Biochemist: The target is a TrkA C-terminal domain-containing protein from Actinomycetes: MGERVAHRVTGRMLDFIEFEDDYAMVKTRAPAEAVGMPLDQSRLRSKYGVTVVGVKRPGEGFSYATADTVINRGDVVILAGRTSEVERVADLT

The starting binder is a nanobody, numbered sequentially along its chain: DVQLVESGGGLVQPGGSLRLSCAASESLFNIPVVAWYRQGPGEQRELVAVIWFEGFTIYADSVKGRFTISRDNAKNMVYLLMSNLRPEDTAVYYCNRNRNAPWGQGTQVTVSS

Predicted complex (target, then binder):
């Protein structure tokens, strides 16, 4: 309901797709709180239930994310999770 | 609104292959993400595969390793190559840029049992 409007106004969401059962994927800029550490140490999943599934460095293509992937400032990520949590993480920055 | 038109469905034997096409009414440079969905008889529509403009792909577990989504931005086409088809793949297949955007008529795939 209001979640779709929220992702339009943040300016940090680049692309958004919703599925049935309250799940979504969003292409967005790297969340500041996850920058500079391996994904398994970022706690995005434990705090928000959100998984980084893809990462794109500036000037490079997307790759699939792993637990050892380190997110850098300026990276673009694809987040997956419940729609409200995906929007919340995209908005935190 | 962008229109996405599905085609390429048909009747196929188990183990066979089909390639579905999704034709966009405008440039795919303006459509950063496209997904294929399917709806079997009496079932809810489910996600099959997703492709971003940059070529990153996500697949449903039920089709991973058998289906390949691709996009040709110059031709404004998105494709779903379906291999090793099974009777449970029988469905109407749809492409769309978001579940909230207008749906096309879909294209029927029937895998004979």

Structural biologist: Every structure and binding outcome here is predicted rather than measured.

Biochemist: The first step is I58M, in the binder's CDR2, where Ile58 rests against the target's Met25 and Val53. Is it an improvement over the starting design, our baseline?

Structural biologist: No, it's predicted to be a large step backward. The variant has no reliable placement on the target, so its contacts are unknown. Methionine is still hydrophobic, which suggests that this patch needs isoleucine's compact, branched shape.

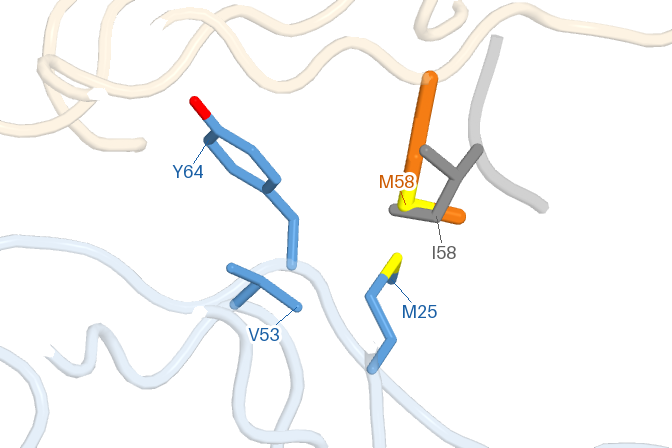
I58M near Met25, Val53 and Tyr64, with the old side chain in gray, the new one in orange and target residues in blue. The close-ups each come from a single predicted structure, whose polar contacts are dashed; only those that persist from model to model count as bonds in the text.

Biochemist: The binder's Phe56 lies among the target's Val53, Gly54, Phe62, Tyr64 and Ile78, while Asn98 in CDR3 hydrogen-bonds to the backbone of target Phe16. What is the expected outcome of F56L/N98G?

Structural biologist: Probably much weaker binding, with no convincing complex. Leucine may underfill the aromatic site, and glycine has no side chain to form the hydrogen bond, but this step cannot separate the two effects.

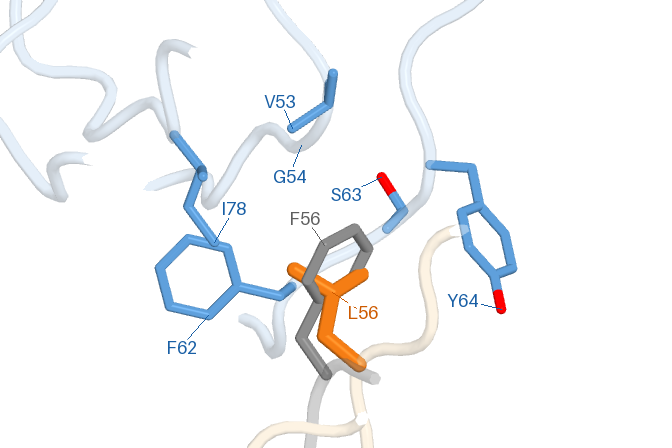
F56L among target Val53, Gly54, Phe62, Tyr64 and Ile78.

Biochemist: Glu54 in CDR2 forms a salt bridge with the target's Lys27 and touches its Phe62. Is the E54H version a better binder than the baseline?

Structural biologist: No, it's modelled as a far poorer binder, and its position is uncertain. Histidine is mostly uncharged at neutral pH, so it presumably cannot replace the carboxylate as the lysine's partner.

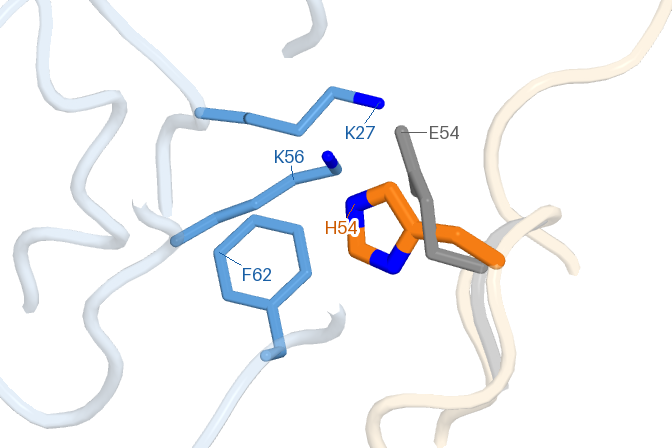
E54H overlaid on the baseline pose, near target Lys27, Lys56 and Phe62.

Biochemist: E54M puts methionine in place of that same salt-bridging glutamate. Is this variant a poorer binder?

Structural biologist: Yes, far poorer in the prediction, with no dependable contacts to inspect. Methionine could in principle still lean on target Phe62, so hydrophobic contact seems an inadequate substitute for the charge pair.

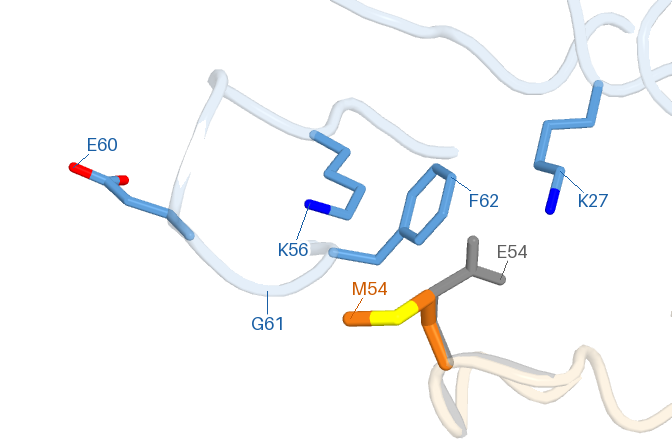
E54M overlaid on the baseline pose, with target Lys27, Lys56, Glu60 and Phe62.

Biochemist: In CDR1, Val33 sits against the target's Ile17. Does V33A improve on the baseline?

Structural biologist: No, computed binding falls sharply, and no clear binding mode emerges. Alanine is probably too short to reach that isoleucine, leaving a gap over the target's strand.

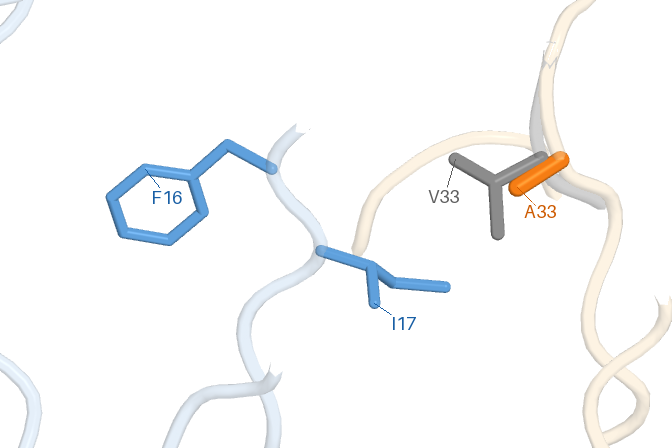
V33A beside target Phe16 and Ile17.

Biochemist: V33F offers target Ile17 a larger neighbor than valine. What is the expected outcome?

Structural biologist: Probably greatly diminished binding, again without a trustworthy placement. The ring may be too bulky for the space. Together with the alanine result, that suggests a close fit around valine.

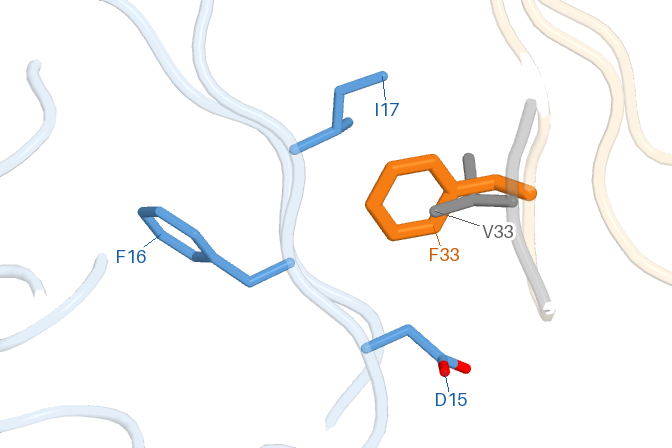
V33F superimposed on the baseline pose, by target Asp15, Phe16 and Ile17.

Biochemist: Trp52 in CDR2 covers the target's Met25, Lys27 and Ile78. Is the W52I version the better binder?

Structural biologist: No, it's predicted to be poorer, and the complex is poorly defined. Isoleucine keeps the hydrophobic character, but likely cannot span neighboring strands as the broad, flat indole does.

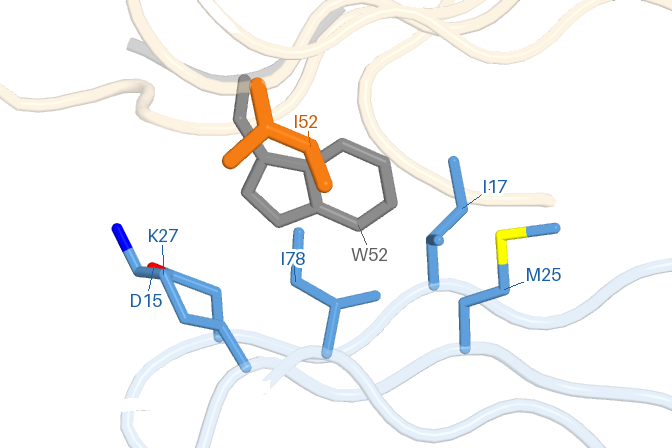
W52I overlaid on the baseline pose, near target Ile17, Met25, Lys27 and Ile78.

Biochemist: F56S/R99Q changes the binder's Phe56, nestled by target Phe62 and Tyr64, and its Arg99, which lies along target Glu18 and Phe19. Is this a poorer binder?

Structural biologist: Yes, it's computed to be much poorer, with no credible docked arrangement. Serine gives up nearly all of the ring's nonpolar surface, a plausible cause, although the glutamine may also contribute.

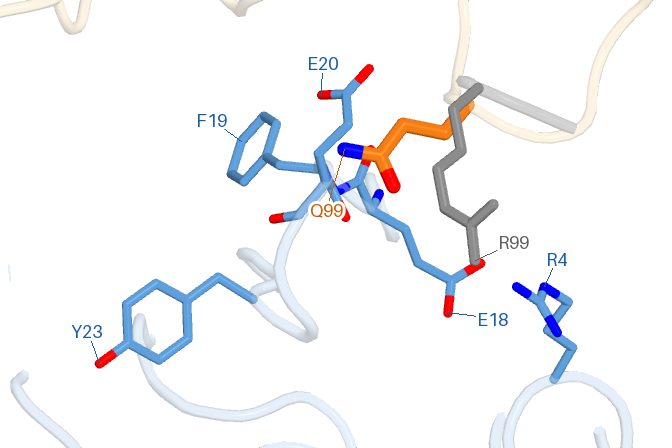
R99Q superimposed on the baseline pose, beside target Glu18, Phe19 and Glu20.

Biochemist: E54Y puts an aromatic ring where the binder's Glu54 meets target Lys27 and Phe62. Is that an improvement?

Structural biologist: No, it's a large predicted setback, and the binder's orientation is unresolved. Tyrosine could stack with phenylalanine or face a lysine, but like histidine and methionine it lacks the negative charge this position appears to need.

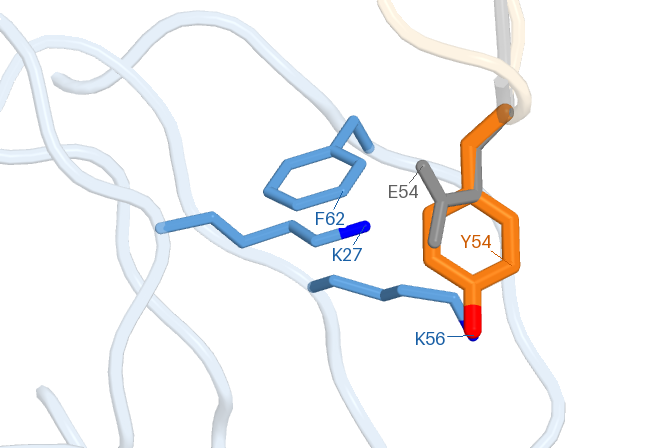
E54Y overlaid on the baseline pose, with target Lys27, Lys56 and Phe62.

Biochemist: What should we expect from W52Q, which replaces the binder's tryptophan over target Met25, Lys27 and Ile78?

Structural biologist: Probably much diminished binding, with no reliable picture of the interface. Glutamine is both smaller and polar, so it likely suits this largely nonpolar surface even less than isoleucine does.

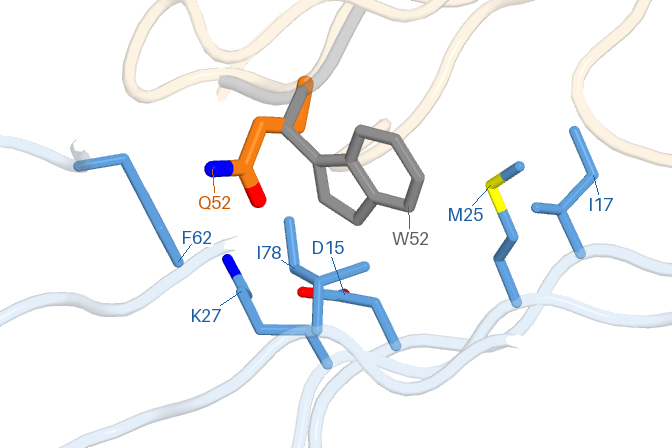
W52Q superimposed on the baseline pose, near target Met25, Lys27 and Ile78.

Biochemist: N98D alters the binder's Asn98, which hydrogen-bonds to the backbone of target Phe16. Is this version a better binder?

Structural biologist: No, it's modelled as poorer and cannot be placed with confidence. Aspartate has nearly the same shape, but it loses the amide's hydrogen-bond donor and brings negative charge near target Glu18. Either could matter.

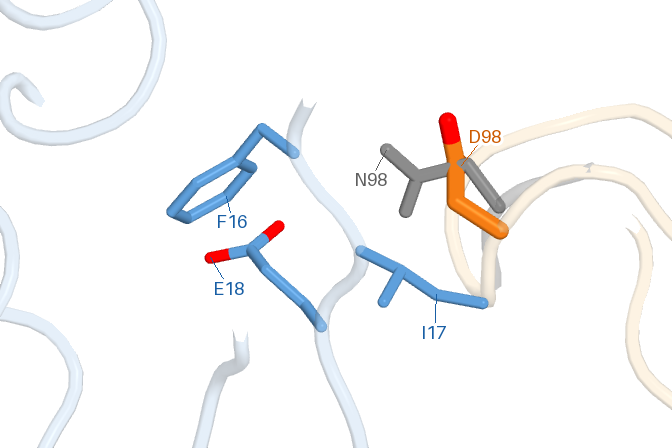
N98D overlaid on the baseline pose, by target Phe16, Ile17 and Glu18.

Biochemist: N98E swaps that same backbone-binding asparagine for a longer acid. Is it poorer than the baseline?

Structural biologist: Yes, predicted binding is poorer, and the geometry is again uncertain. Extra reach apparently doesn't make a carboxylate suitable beside this acidic strand. The starting design remains the baseline.

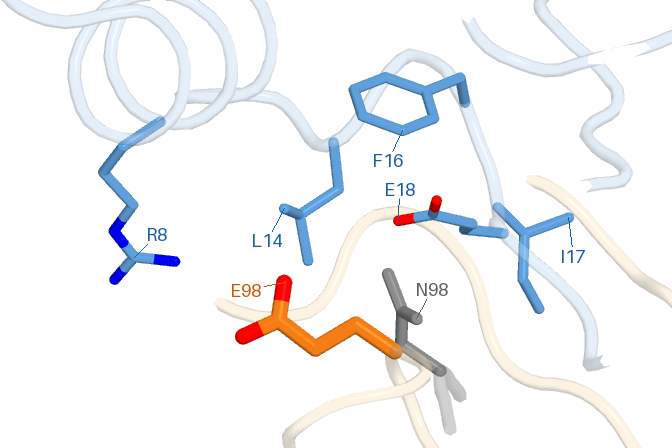
N98E with target Arg8, Leu14, Phe16, Ile17 and Glu18.

Biochemist: Pro32 in CDR1 touches the target's Asp15. Is P32R an improvement?

Structural biologist: Yes, a predicted improvement, so P32R joins the baseline. Arg32 forms a salt bridge with target Asp15 and reaches Leu14 beside it. It also comes close to the target's positive Lys27, but the new charge pair and packing seem to outweigh that repulsion.

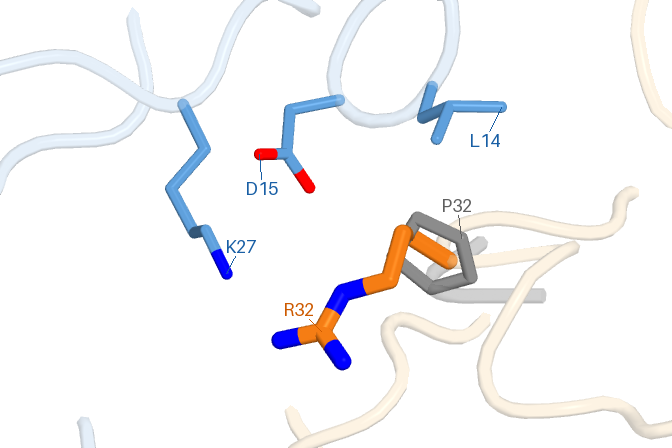
P32R beside target Leu14, Asp15 and Lys27.

Biochemist: In this baseline, the binder's Asn98 hydrogen-bonds to the backbone of target Glu18. Its Arg99 pairs backbone to backbone with that glutamate and lies along target Glu18, Phe19 and Glu20. What is the expected outcome of N98G/R99I?

Structural biologist: Probably unchanged binding, so neither substitution is kept. Gly98 only grazes target Ile17 and Glu18, while Ile99 retains the backbone bond and the same packing partners. That suggests position 99 can do its job without a positive charge.

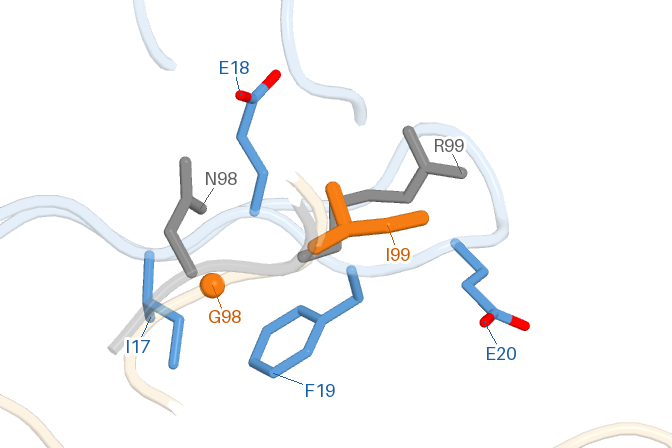
N98G/R99I along target Ile17, Glu18, Phe19 and Glu20.

Biochemist: Is N98G alone, removing the side chain that bonds to target Glu18's backbone, a better binder than the baseline?

Structural biologist: No, it's computed to be poorer. Gly98 makes little contact with target Phe16 and Ile17, and the interface shifts. The binder's Ala35 meets target Ile17, its Tyr37 trades contact with target Phe19 for a bond to Glu18's backbone, and its Arg32 loses both Leu14 and the Asp15 salt bridge. Those losses may explain the drop, and Ile99 apparently compensates for the glycine in the previous step.

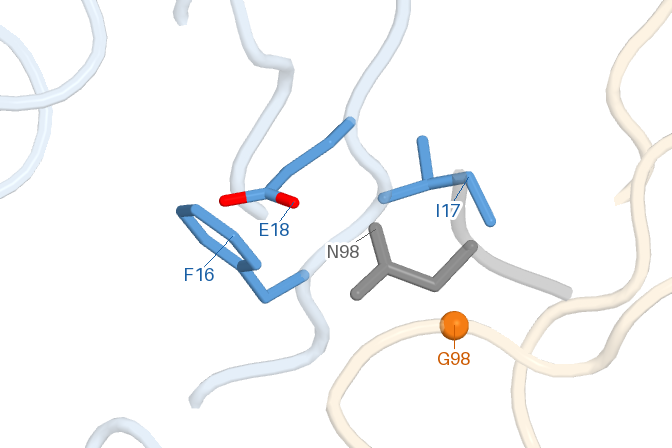
N98G near target Phe16, Ile17 and Glu18.

Biochemist: Asn100 in CDR3 hydrogen-bonds to the target's Glu18. Is N100I a poorer binder?

Structural biologist: Yes, far poorer by prediction. Ile100 merely brushes target Met13 and Glu18, and the binder's Asn98 loses its bond to the target backbone. Binder Val50 and Ile58 gain some packing, and Arg99 gains a salt bridge to target Glu18, but these don't make up the difference. A nonpolar side chain here is probably a poor neighbor for the carboxylate.

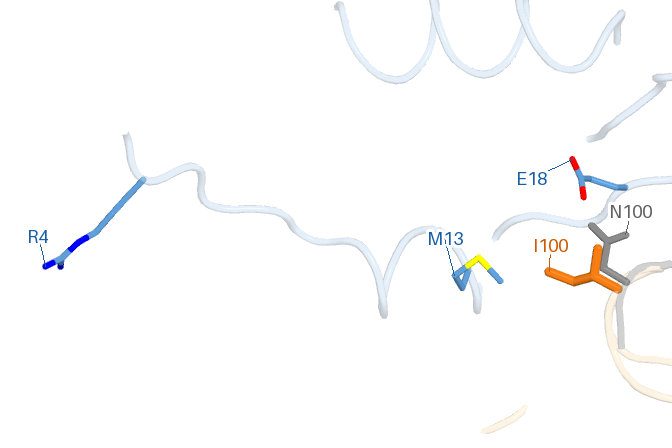
N100I with target Arg4, Met13 and Glu18.

Biochemist: T57A/N100R changes that same partner of target Glu18, along with Thr57 in CDR2, which bonds to target Tyr64 through both backbone and side chain. Is it an improvement?

Structural biologist: Yes, modelled binding improves, and both substitutions enter the baseline. Arg100 forms a salt bridge with target Glu18, while Ala57 keeps the backbone bond to Tyr64. The binder's Arg99 also bridges to Glu18 and its Phe56 picks up target Ser63, although Asn98 loses its hydrogen bond. Charge pairing is a plausible reason, but neither substitution appears alone, so the credit can't be assigned.

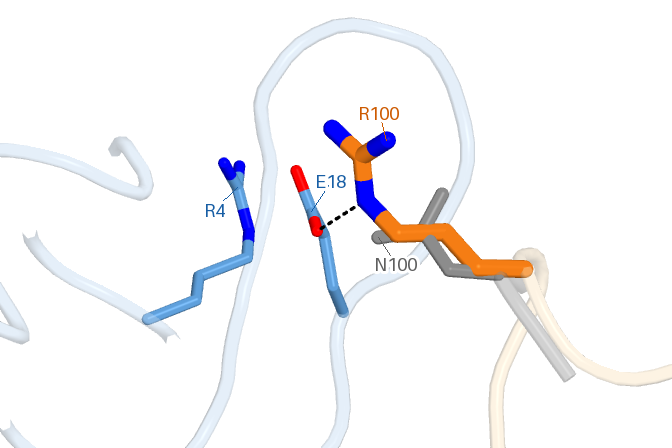
N100R near target Arg4 and Glu18.

Biochemist: The binder's Val50 contacts target Phe19, and its Glu54 still pairs with target Lys27 beside Phe62. What is the expected outcome of V50F/E54D?

Structural biologist: Probably much weaker binding, with no well-defined complex, so the baseline stands. Phenylalanine may crowd target Phe19, and aspartate keeps the charge but may fall short of the lysine. Either or both could be responsible.

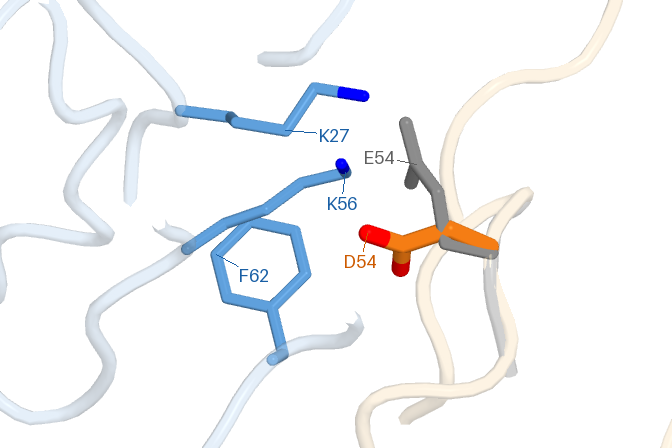
E54D overlaid on the baseline pose, by target Lys27, Lys56 and Phe62.

Biochemist: The binder's Arg99 now has a salt bridge and a backbone bond to target Glu18, and runs alongside Glu18, Phe19 and Glu20. Is the R99S version a better binder?

Structural biologist: Yes, it's predicted to be the better binder, and R99S is carried forward. Ser99 gives up the salt bridge but keeps the backbone pairing and contact with target Phe19 and Glu20, adding hydrogen bonds to the backbone of Glu18 and Phe19. The binder's Asn98 and Arg100 also settle against Glu18. A small hydroxyl side chain may let the loop sit closer while Arg100 supplies the charge.

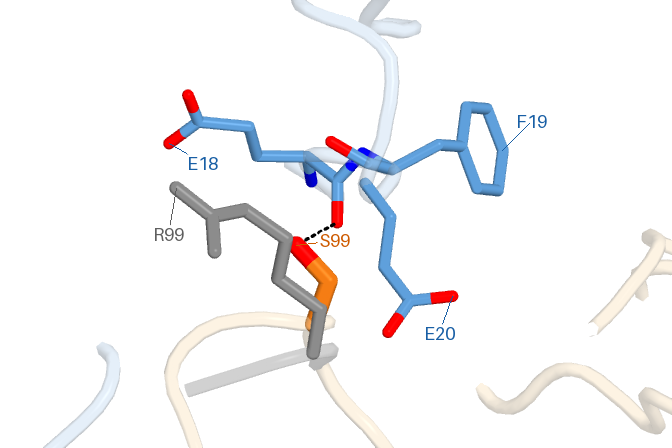
R99S beside target Glu18, Phe19 and Glu20.

Biochemist: Which design is best overall?

Structural biologist: The one carrying P32R/T57A/R99S/N100R. It is predicted to bind far better than the start, with moderate confidence in its interface: DVQLVESGGGLVQPGGSLRLSCAASESLFNIRVVAWYRQGPGEQRELVAVIWFEGFAIYADSVKGRFTISRDNAKNMVYLLMSNLRPEDTAVYYCNRNSRAPWGQGTQVTVSS

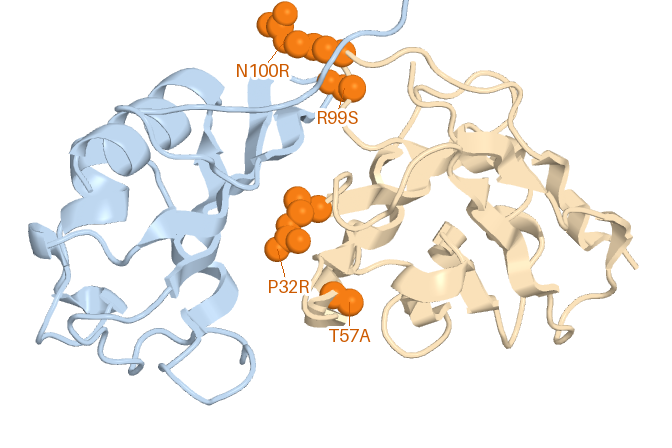
The whole final complex, with the target in pale blue, the binder in pale orange and the side chains that differ from the start as orange spheres.

Biochemist: What does this target want from a binder?

Structural biologist: The predictions favor a closely fitted hydrophobic core over the target's strands. That means the binder's Trp52 across target Met25, Lys27 and Ile78, its Ile58 against Met25 and Val53, and its Val33 against Ile17. The binder's Phe56 appears to belong beside target Phe62 and Tyr64, and its Val50 joins framework Tyr37 and Leu47 around target Phe19, though positions 50 and 56 change only in paired substitutions.

Around that core, they favor complementary charges: binder Glu54 for target Lys27, Arg32 for Asp15, and probably Arg100 for Glu18. Serine suits binder position 99, where bonding to the target backbone seems to matter more than charge, and alanine can maintain the backbone bond at 57.

They argue against resizing the binder's Val33, shrinking its aromatic residues, putting methionine at 58 or removing the charge at 54. In CDR3, they disfavor an acid at 98, glycine there on its own, and isoleucine at 100.